# Side-chain swaps in a nanobody against a Bacillaceae group-specific protein

Target, a group-specific protein from Bacillaceae: MGRNKYEGSWIESNFIEIDWMLSKENLVELLKSVVNGTSQFTHQQICNWCDKHYTDETELDGEKLYDVLEDISTQWDLYLTNTYTLKELQHMDFSKVKLPIEWFERWVGELS

Starting nanobody, numbered sequentially rather than by an antibody scheme: QVQLQESGGGLVQPGSSLRLSCAASGFRFELRWMHWVRQAPGKGPEWVSIINPDGDYTNYATSVKGRFSISRDNPSKTLYLQMNSLRPEDSAVYYCARASPGSIFKVDFNNSRYRGQGTQVTVSS

The predicted pose of the binder on its target:
């Protein structure tokens, strides 16, 4: 038996965030780039950007933009936890995880 | 904006107990995995404990297992660390930390947006 394998695998480093400003136009561009197969970002980076901007906004004003950000963040977490075991998640490279393209199409449509 | 504020540290004798608290605001606390991480002077950060959103899964570093207990109260958005049988080697600044966006349960301790300023625990005779 090895050491407690959870100690080192609870820490993340070297993640590169998307540094785009929050706007509906930027979110639509990120989502459409996935639909079109031209994205320069991983699904993890896009979902991180959505979660960060949703979290950094403490007040929900009911705008569709914030509802979509919340949904993207929530669905990313649920996809991972419903698809993989905790042990798999601890050792996975999340940058290679791909959500269904149909979800991105739906989110683009919700912003139209 | 995310805010995390630790409290409850102090100077105590070996064998003592302390309870740390972490008040959270600016994010959906009830949806996030939470951690305690500590850092002694001149050393790198050391992961201490983790708890899932529902509070029904916890885990601990080997050095504290059986002595420390993590818990959370989602209605009050508060994370706790009960520390029993404290030892001089437990002396450190203790930080509560939220899992990084998009990482489910992993903490990026280098990103200060998702950790507090810390509370000092000093165990000394």
């Amino acid at each position: 038996m090895g050491r407690n394998k959870y100690e080192g695998s609870w820490i993340e480093s070297n993640f590169i965030e998307i540094d785009w400003m929050l706007s509906k136009e930027n979110l639509v561009e990120l989502l459409k780039s996935v639909v079109n197969g031209t994205s320069q970002f991983t699904h993890q980076q896009i979902c991180n950007w959505c979660d960060k901007h949703y979290t950094d906004e403490t007040e929900l004003d009911g705008e569709k933009l914030y509802d979509v950000l919340e949904d993207i963040s929530t669905q990313w977490d649920l996809y991972l936890t419903n698809t993989y075991t905790l042990k798999e998640l601890q050792h996975m490279d999340f940058s290679k995880v791909k959500l269904p393209i149909e979800w991105f199409e739906r989110w683009v449509g919700e912003l139209s | 904006q995310v805010q995390l504020q630790e409290s409850g540290g102090g100077l105590v004798q070996p064998g003592s107990s302390l309870r740390l608290s972490c008040a959270a605001s600016g994010f959906r606390f009830e949806l996030r995995w939470m951690h305690w991480v500590r850092q002694a002077p001149g050393k790198g950060p050391e992961w201490v404990s983790i708890i899932n959103p529902d509070g029904d899964y916890t885990n601990y570093a080997t050095s504290v297992k059986g002595r420390f207990s993590i818990s959370r109260d989602n209605p009050s958005k508060t994370l706790y660390l009960q520390m029993n049988s404290l030892r001089p080697e437990d002396s450190a600044v203790y930080y509560c930390a939220r899992a990084s966006p998009g990482s489910i349960f992993k903490v990026d301790f280098n990103n200060s947006r998702y950790r507090g300023q810390g509370t000092q625990v000093t165990v000394s005779s």

Every structure and binding outcome described here was predicted by computation, not measured.

## Design 1: Gly102→Leu

Gly102, in the binder's CDR3 loop, made a backbone hydrogen bond to the target's Trp76. Swapping in leucine was predicted to give a stronger binder, which became the working design.

The pose shifted, and Leu102 lay against target Ile11, Phe15 and Asn48, its backbone now bonded to Gln44. It probably covered a partly hydrophobic patch that glycine could not fill.

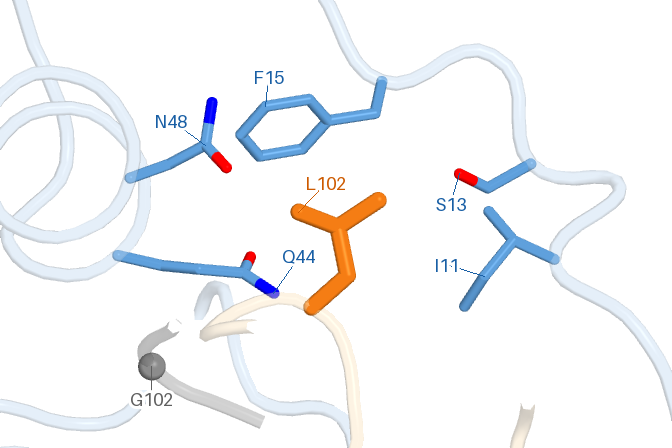
Gly102→Leu near target Ile11, Phe15, Gln44 and Asn48 (blue), with the old residue gray, the new one orange and the old binder overlaid on the new pose. Throughout, dashed lines are the polar contacts of just the one model drawn; some don't hold up in repeat predictions, and the text doesn't count them.

## Design 2: Arg32→Tyr and Tyr114→Leu

Arg32 in CDR1 formed a salt bridge with target Asp77 and hydrogen bonds to Ser73 and Thr74; Tyr114 in CDR3 hydrogen-bonded to target Asp51. Benchmarked against the working design, this variant ranked lower for predicted binding.

Tyr32 still reached Ser73 and Asp77 but carried no charge, while Leu114 only grazed the target. Either swap may have cost a useful polar interaction with an aspartate.

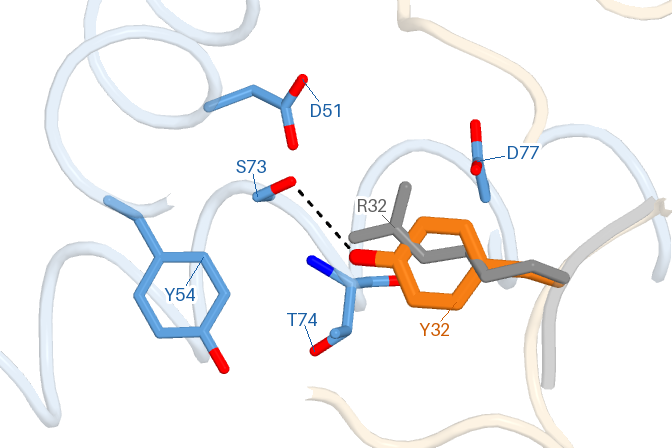
Arg32→Tyr near target Ser73, Thr74 and Asp77.

## Design 3: Trp33→Leu and Arg113→Asn

Trp33 in CDR1 hydrogen-bonded to target Thr81 and touched Leu86. Arg113 in CDR3 lay along target Lys52 and Thr55, forming a salt bridge with Asp56. Relative to the working design, the swaps were predicted to be detrimental to binding.

Leu33 merely rested on Thr81, and Asn113 replaced the salt bridge with a hydrogen bond. Either loss could have mattered.

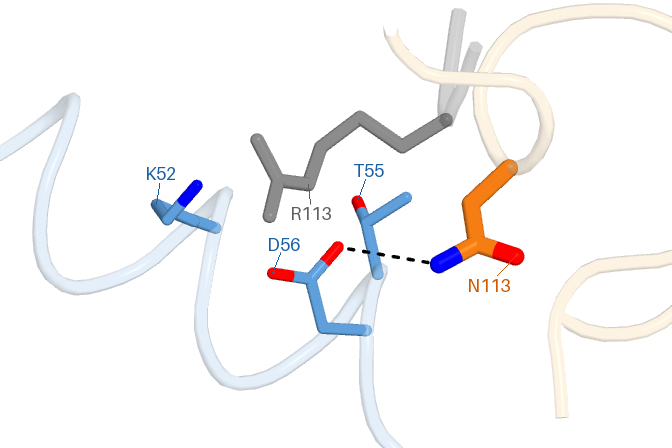
Arg113→Asn beside target Lys52, Thr55 and Asp56.

## Design 4: Ile104→Phe

Ile104 in CDR3 sat against target Leu80 and Leu89. With phenylalanine in place, the modelled binder appeared to roughly match the working design, which stayed unchanged.

The ring reached target Thr81, Leu86, Leu89 and Phe94, but CDR1 lost contacts with target Thr74 and Leu78. Gains and losses may have cancelled.

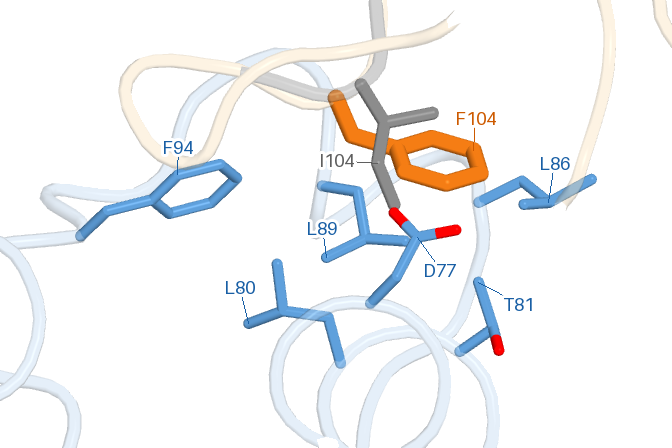
Ile104→Phe among target Leu80, Thr81, Leu86, Leu89 and Phe94.

## Design 5: Asp108→Ile and Arg113→Ser

In CDR3, Asp108 touched target Ile11, and Arg113 paired with target Asp56. With both swaps applied, predicted binding was reduced.

Ile108 only skimmed target Trp10, so its added hydrophobicity apparently found little use. Ser113 hydrogen-bonded to Asp56 but, like asparagine, offered no complementary charge. Neither swap was tested alone.

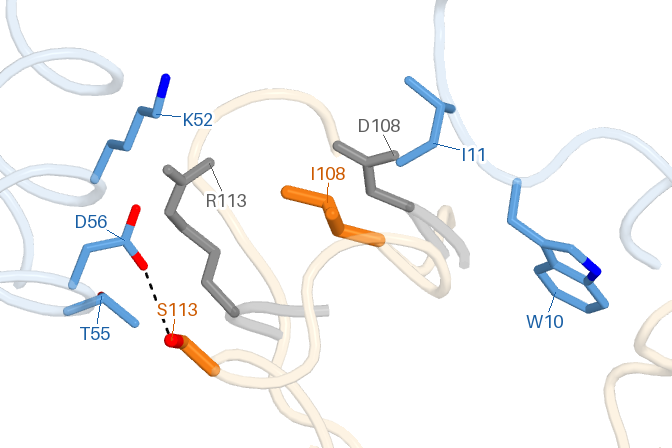
Arg113→Ser and Asp108→Ile with target Trp10, Ile11, Thr55 and Asp56.

## Design 6: Pro101→Leu

Pro101 in CDR3 nestled among target Cys47, Asn48, Asp51 and Trp76, with backbone hydrogen bonds to Gln44 and Trp76. Swapping in leucine left a much weaker binder in the prediction.

Leu101 reached target Ser73 but lost Asn48 and the bond to Gln44. Proline's compact ring probably both fitted this site and held the loop in shape.

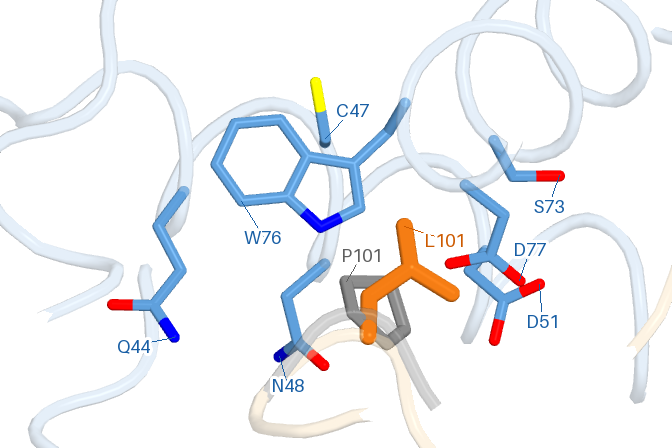
Pro101→Leu among target Gln44, Cys47, Asn48, Asp51 and Trp76.

## Design 7: Phe105→Leu and Arg113→Lys

Phe105 in CDR3 rested on target Leu89 and Gln90, while Arg113 bridged to target Asp56. Compared with the working design, the variant ranked far lower for computed binding.

Leu105 kept those neighbors and added target Tyr6 and Leu86, whereas Lys113 hardly engaged Asp56 despite its charge. The aromatic ring, arginine's reach or both may have been important.

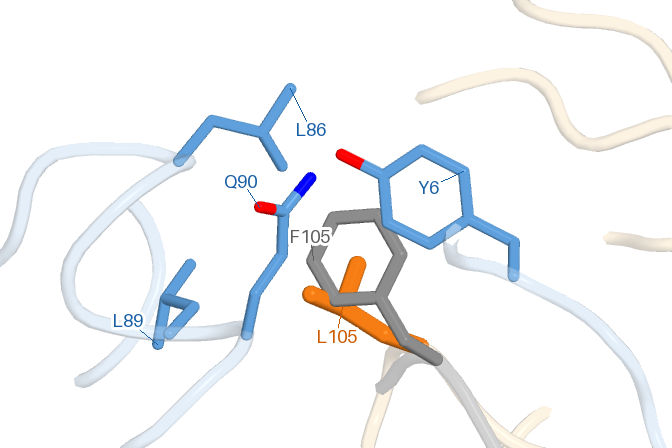
Phe105→Leu near target Tyr6, Leu86, Leu89 and Gln90.

## Design 8: Leu31→Asn and Leu102→Phe

Leu31 in CDR1 touched target Thr74 and Leu78; Leu102 covered target Ile11, Phe15 and Asn48. The pair was predicted to be highly detrimental to binding relative to the working design.

Asn31 kept the same neighbors, putting a polar amide against Leu78. Phe102 leaned on target Gln44 and left Ile11. Mismatched polarity at the first site or excess bulk at the second was a plausible cause.

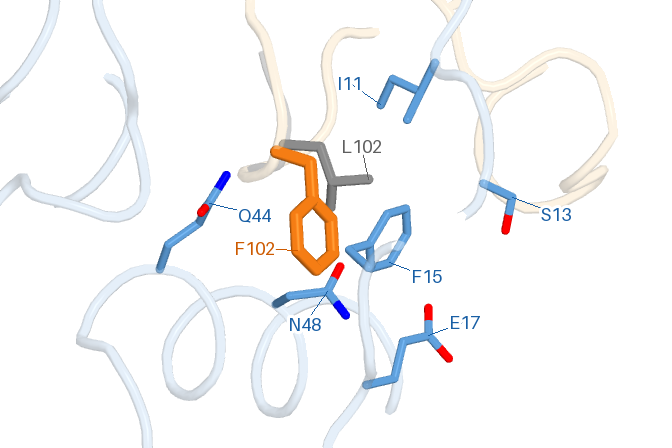
Leu102→Phe near target Ile11, Phe15, Gln44 and Asn48.

## Design 9: Gly26→Met and Arg28→His

In CDR1, Gly26 made only glancing contact, while Arg28 formed salt bridges with target Glu70 and Asp71. With these swaps in place, the modelled binder appeared to underperform the working design.

Met26 found no firm contact. His28 hydrogen-bonded to Glu70 but, being mostly uncharged, perhaps suited this acidic patch less well.

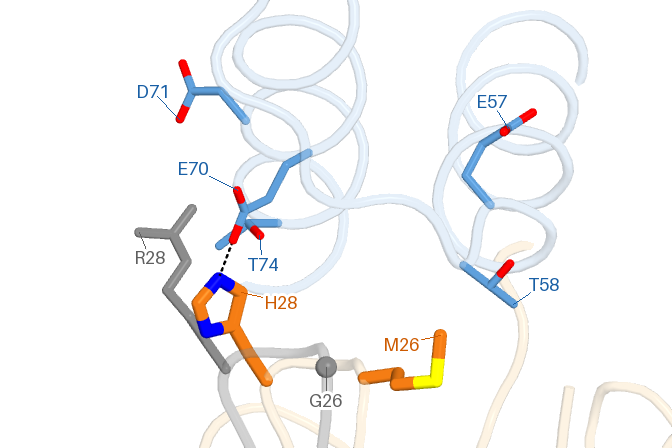
Arg28→His and Gly26→Met with target Glu57, Glu70, Asp71 and Thr74.

## Design 10: Tyr57→Thr and Leu102→Ile

Tyr57 in CDR2 leaned on target Leu86, and Leu102 on target Ile11, Phe15 and Asn48. With both swaps applied, binding was expected to weaken.

Thr57 scarcely reached Leu86, and Ile102 lost Ile11. Threonine is shorter than tyrosine, and isoleucine branches nearer the backbone than leucine, so either could have loosened the fit.

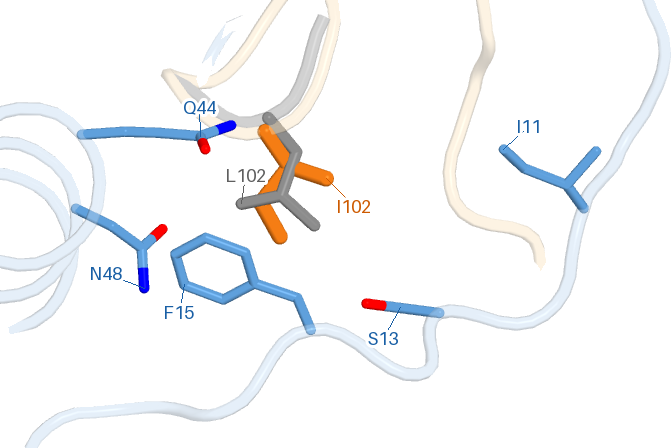
Leu102→Ile near target Ile11, Phe15 and Asn48.

## Design 11: Tyr57→Trp and Lys106→Phe

Tyr57 touched target Leu86, while Lys106 in CDR3 ran along target Ser9, Trp10 and Ile11. Swapping in the two aromatics gave a weaker predicted binder than the working design.

Trp57 retained Leu86, but Phe106 lost Trp10. A flexible lysine may have followed this target loop better than a rigid ring, although Trp57 could also have contributed.

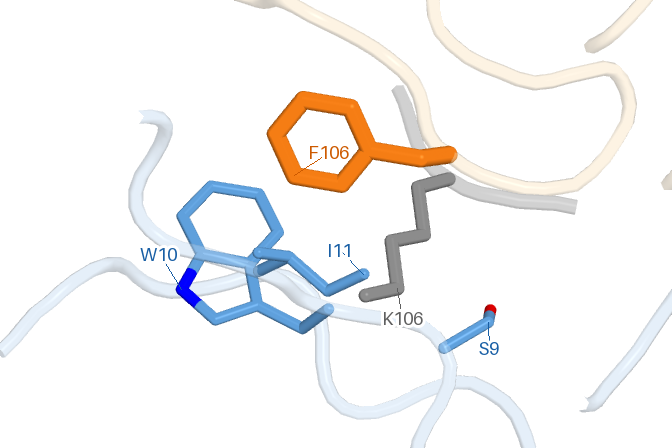
Lys106→Phe beside target Ser9, Trp10 and Ile11.

## Design 12: Ile104→Phe and Asn111→Asp

Ile104 touched target Leu80 and Leu89; Asn111, also in CDR3, had no lasting partner. Benchmarked against the working design, the variant ranked higher for predicted binding, and both swaps were carried forward.

Phe104 met target Asp77, Leu80, Leu89 and Phe94. Asp111 formed a salt bridge with target Lys52, although binder Arg28 lost its own bridges. Since Phe104 alone had been neutral, Asp111 probably made the difference, by itself or together with the ring.

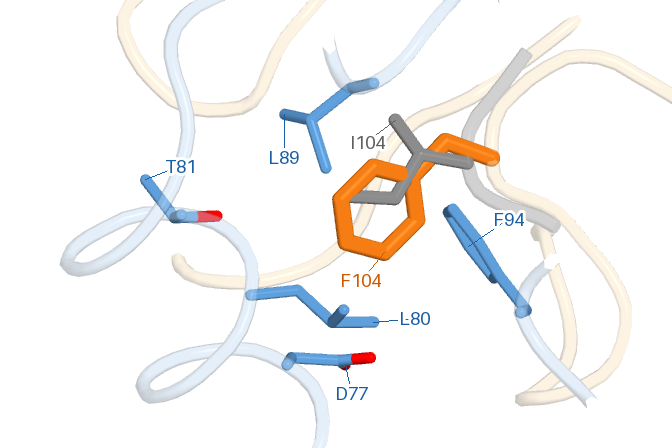
Ile104→Phe among target Asp77, Leu80, Leu89 and Phe94.

## Design 13: Leu31→Ile and Trp33→Phe

In CDR1, Leu31 rested on target Leu78 and Trp33 on target Leu86. Relative to the new working design, the swaps were computed to be strongly detrimental to binding.

Ile31 lost Leu78, while Phe33 kept Leu86 and added target Thr81. Hydrogen bonds from binder Gly26, Arg98 and Pro101 also disappeared, suggesting a disturbance beyond the swapped positions.

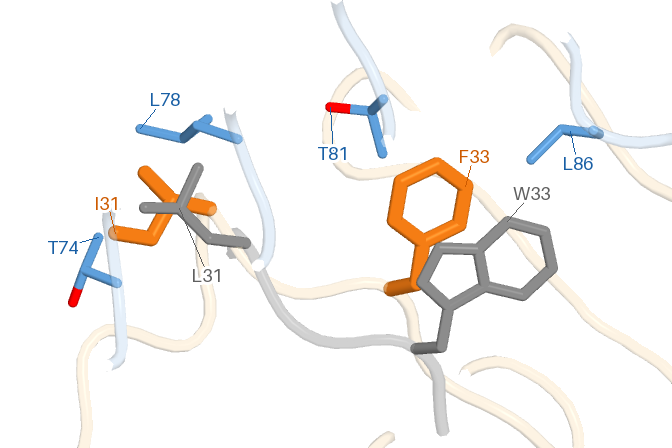
Trp33→Phe and Leu31→Ile with target Thr74, Leu78, Thr81 and Leu86.

## Design 14: Phe27→Met and Tyr114→Ser

Phe27 in CDR1 brushed target Tyr54; Tyr114 lay against target Asp51 and Lys52, hydrogen-bonding to the former. With both swaps in place, the modelled binder appeared to fall far short of the working design.

Met27 remained peripheral, and Ser114 held no stable contact. Serine was probably too short to deliver its hydroxyl to Asp51, though losing Phe27 may also have mattered.

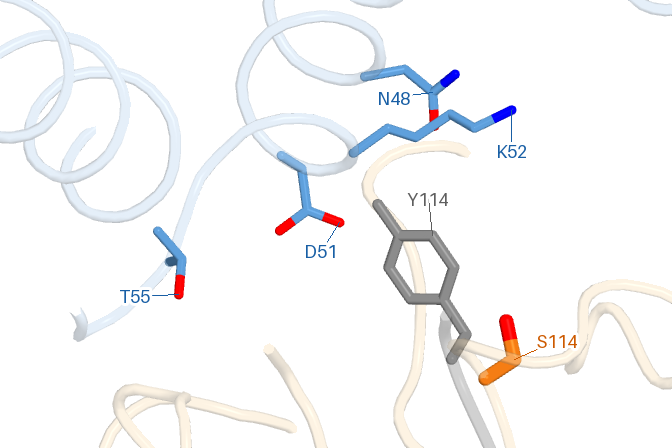
Tyr114→Ser near target Asp51 and Lys52.

## Design 15: Arg28→Leu and Phe109→Val

Binder Arg28 by now only skirted target Tyr54, Glu70 and Thr74, while Phe109 in CDR3 pressed on target Trp10. With these swaps applied, predicted binding fell sharply.

Leu28 made little contact. Val109 still touched Trp10, but binder Trp47 and Lys106 no longer did. One possible cause was that the smaller side chain loosened the cluster around this target tryptophan.

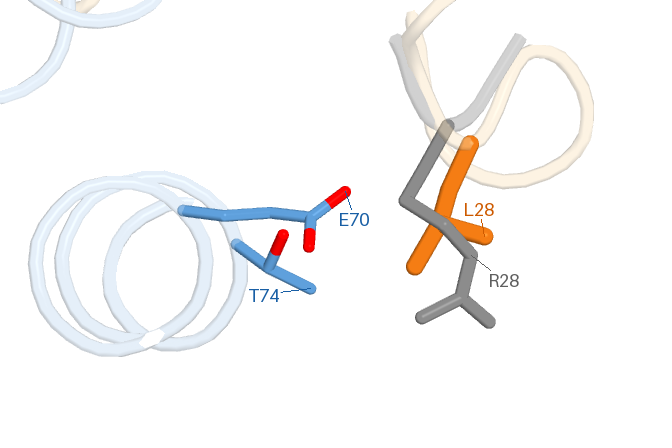
Arg28→Leu near target Glu70 and Thr74.

## Design 16: Trp33→Phe and Ser103→Asn

Trp33 sat on target Leu86, and Ser103 in CDR3 grazed target Ile11 and Phe94. Swapping in phenylalanine and asparagine was predicted to give a stronger binder, which became the working design.

Both new residues kept their predecessors' contacts. Elsewhere, binder Leu102 gained packing against target Gln44 while other interactions were lost, so the contacts did not explain the gain. Phe33 had also appeared in design 13, a reminder that a paired result cannot be assigned to one swap.

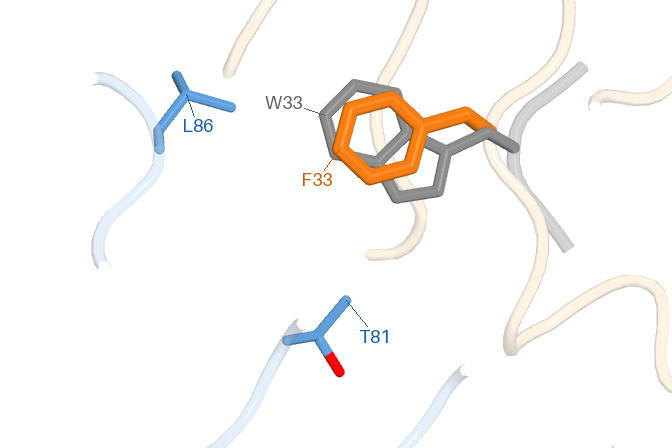
Trp33→Phe beside target Thr81 and Leu86.

## Design 17: Phe105→His

Phe105 lay against target Leu86, Leu89 and Gln90, and its backbone hydrogen-bonded to that of target Ser9. Set against the working design, the histidine variant ranked far lower for predicted binding.

The binder could not be placed reliably, leaving no new contacts to interpret. A smaller, more polar ring was presumably a poor partner for the target's leucines.

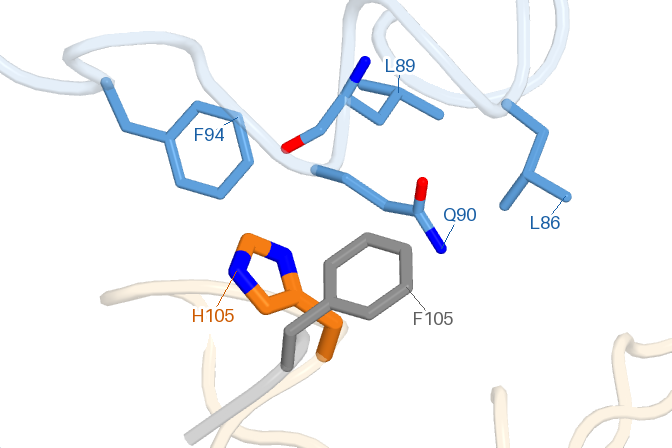
Phe105→His with target Leu86, Leu89, Gln90 and Phe94.

## Design 18: Phe27→Met and Val107→Thr

Phe27 lightly touched target Tyr54. Val107 in CDR3 rested on target Trp10 and paired its backbone with those of Ser9 and Ile11. Relative to the working design, the swaps were predicted to be detrimental to binding.

Met27 had no consistent partner, and Thr107 kept Trp10 but lost the backbone pairing. Threonine resembles valine in shape, so its hydroxyl may have unsettled that segment, though the swaps were not separated.

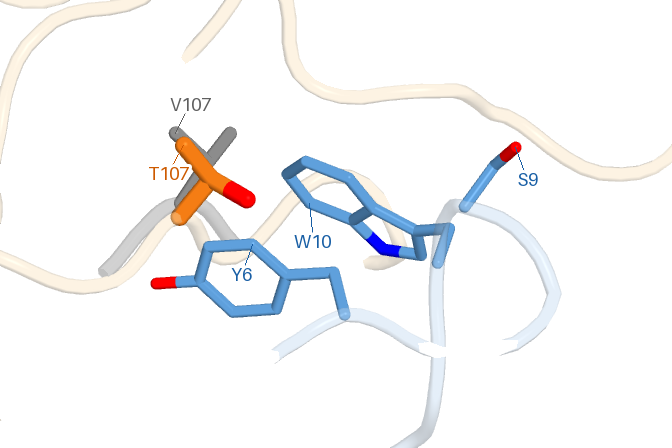
Val107→Thr near target Tyr6, Ser9 and Trp10.

## What this target wants from a binder

Design 16 was the best overall, with far better predicted binding than the start and a confidently modelled interface. It carried Trp33→Phe, Gly102→Leu, Ser103→Asn, Ile104→Phe and Asn111→Asp.

Final sequence: QVQLQESGGGLVQPGSSLRLSCAASGFRFELRFMHWVRQAPGKGPEWVSIINPDGDYTNYATSVKGRFSISRDNPSKTLYLQMNSLRPEDSAVYYCARASPLNFFKVDFNDSRYRGQGTQVTVSS

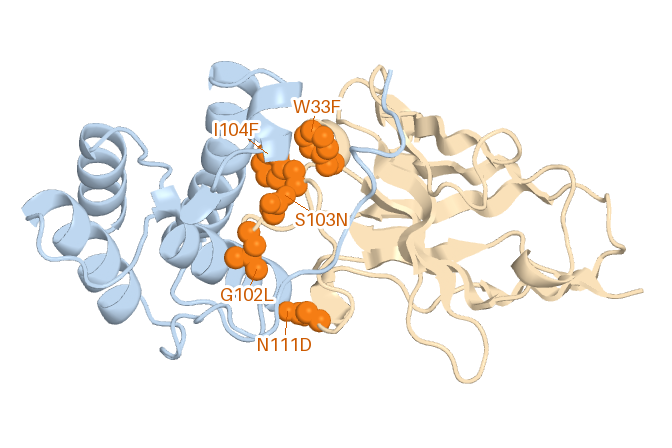
The final complex, with the target pale blue, the binder pale orange and side chains that differ from the start as orange spheres.

The predictions favored a closely fitted hydrophobic core in the binder's CDR3: proline at 101, leucine at 102, isoleucine or phenylalanine at 104, and phenylalanine at 105. Beside it, binder Val107 paired its backbone with a target loop and joined Lys106, Phe109 and framework Trp47 around target Trp10. Binder Leu31 covered target Leu78, and aromatics at 33 and 57 covered target Leu86.

Around this core, the predictions favored complementary polar groups: binder Arg32 facing target Asp51 and Asp77, Arg98 and Tyr114 facing target Asp51, Asp111 facing target Lys52, and Arg113 facing target Asp56.

The clearest swaps to avoid were Pro101→Leu and Phe105→His, each tested alone. Paired swaps argued, less directly, against removing those polar partners, reshaping Leu31 or Leu102, and altering the binder side chains around target Trp10.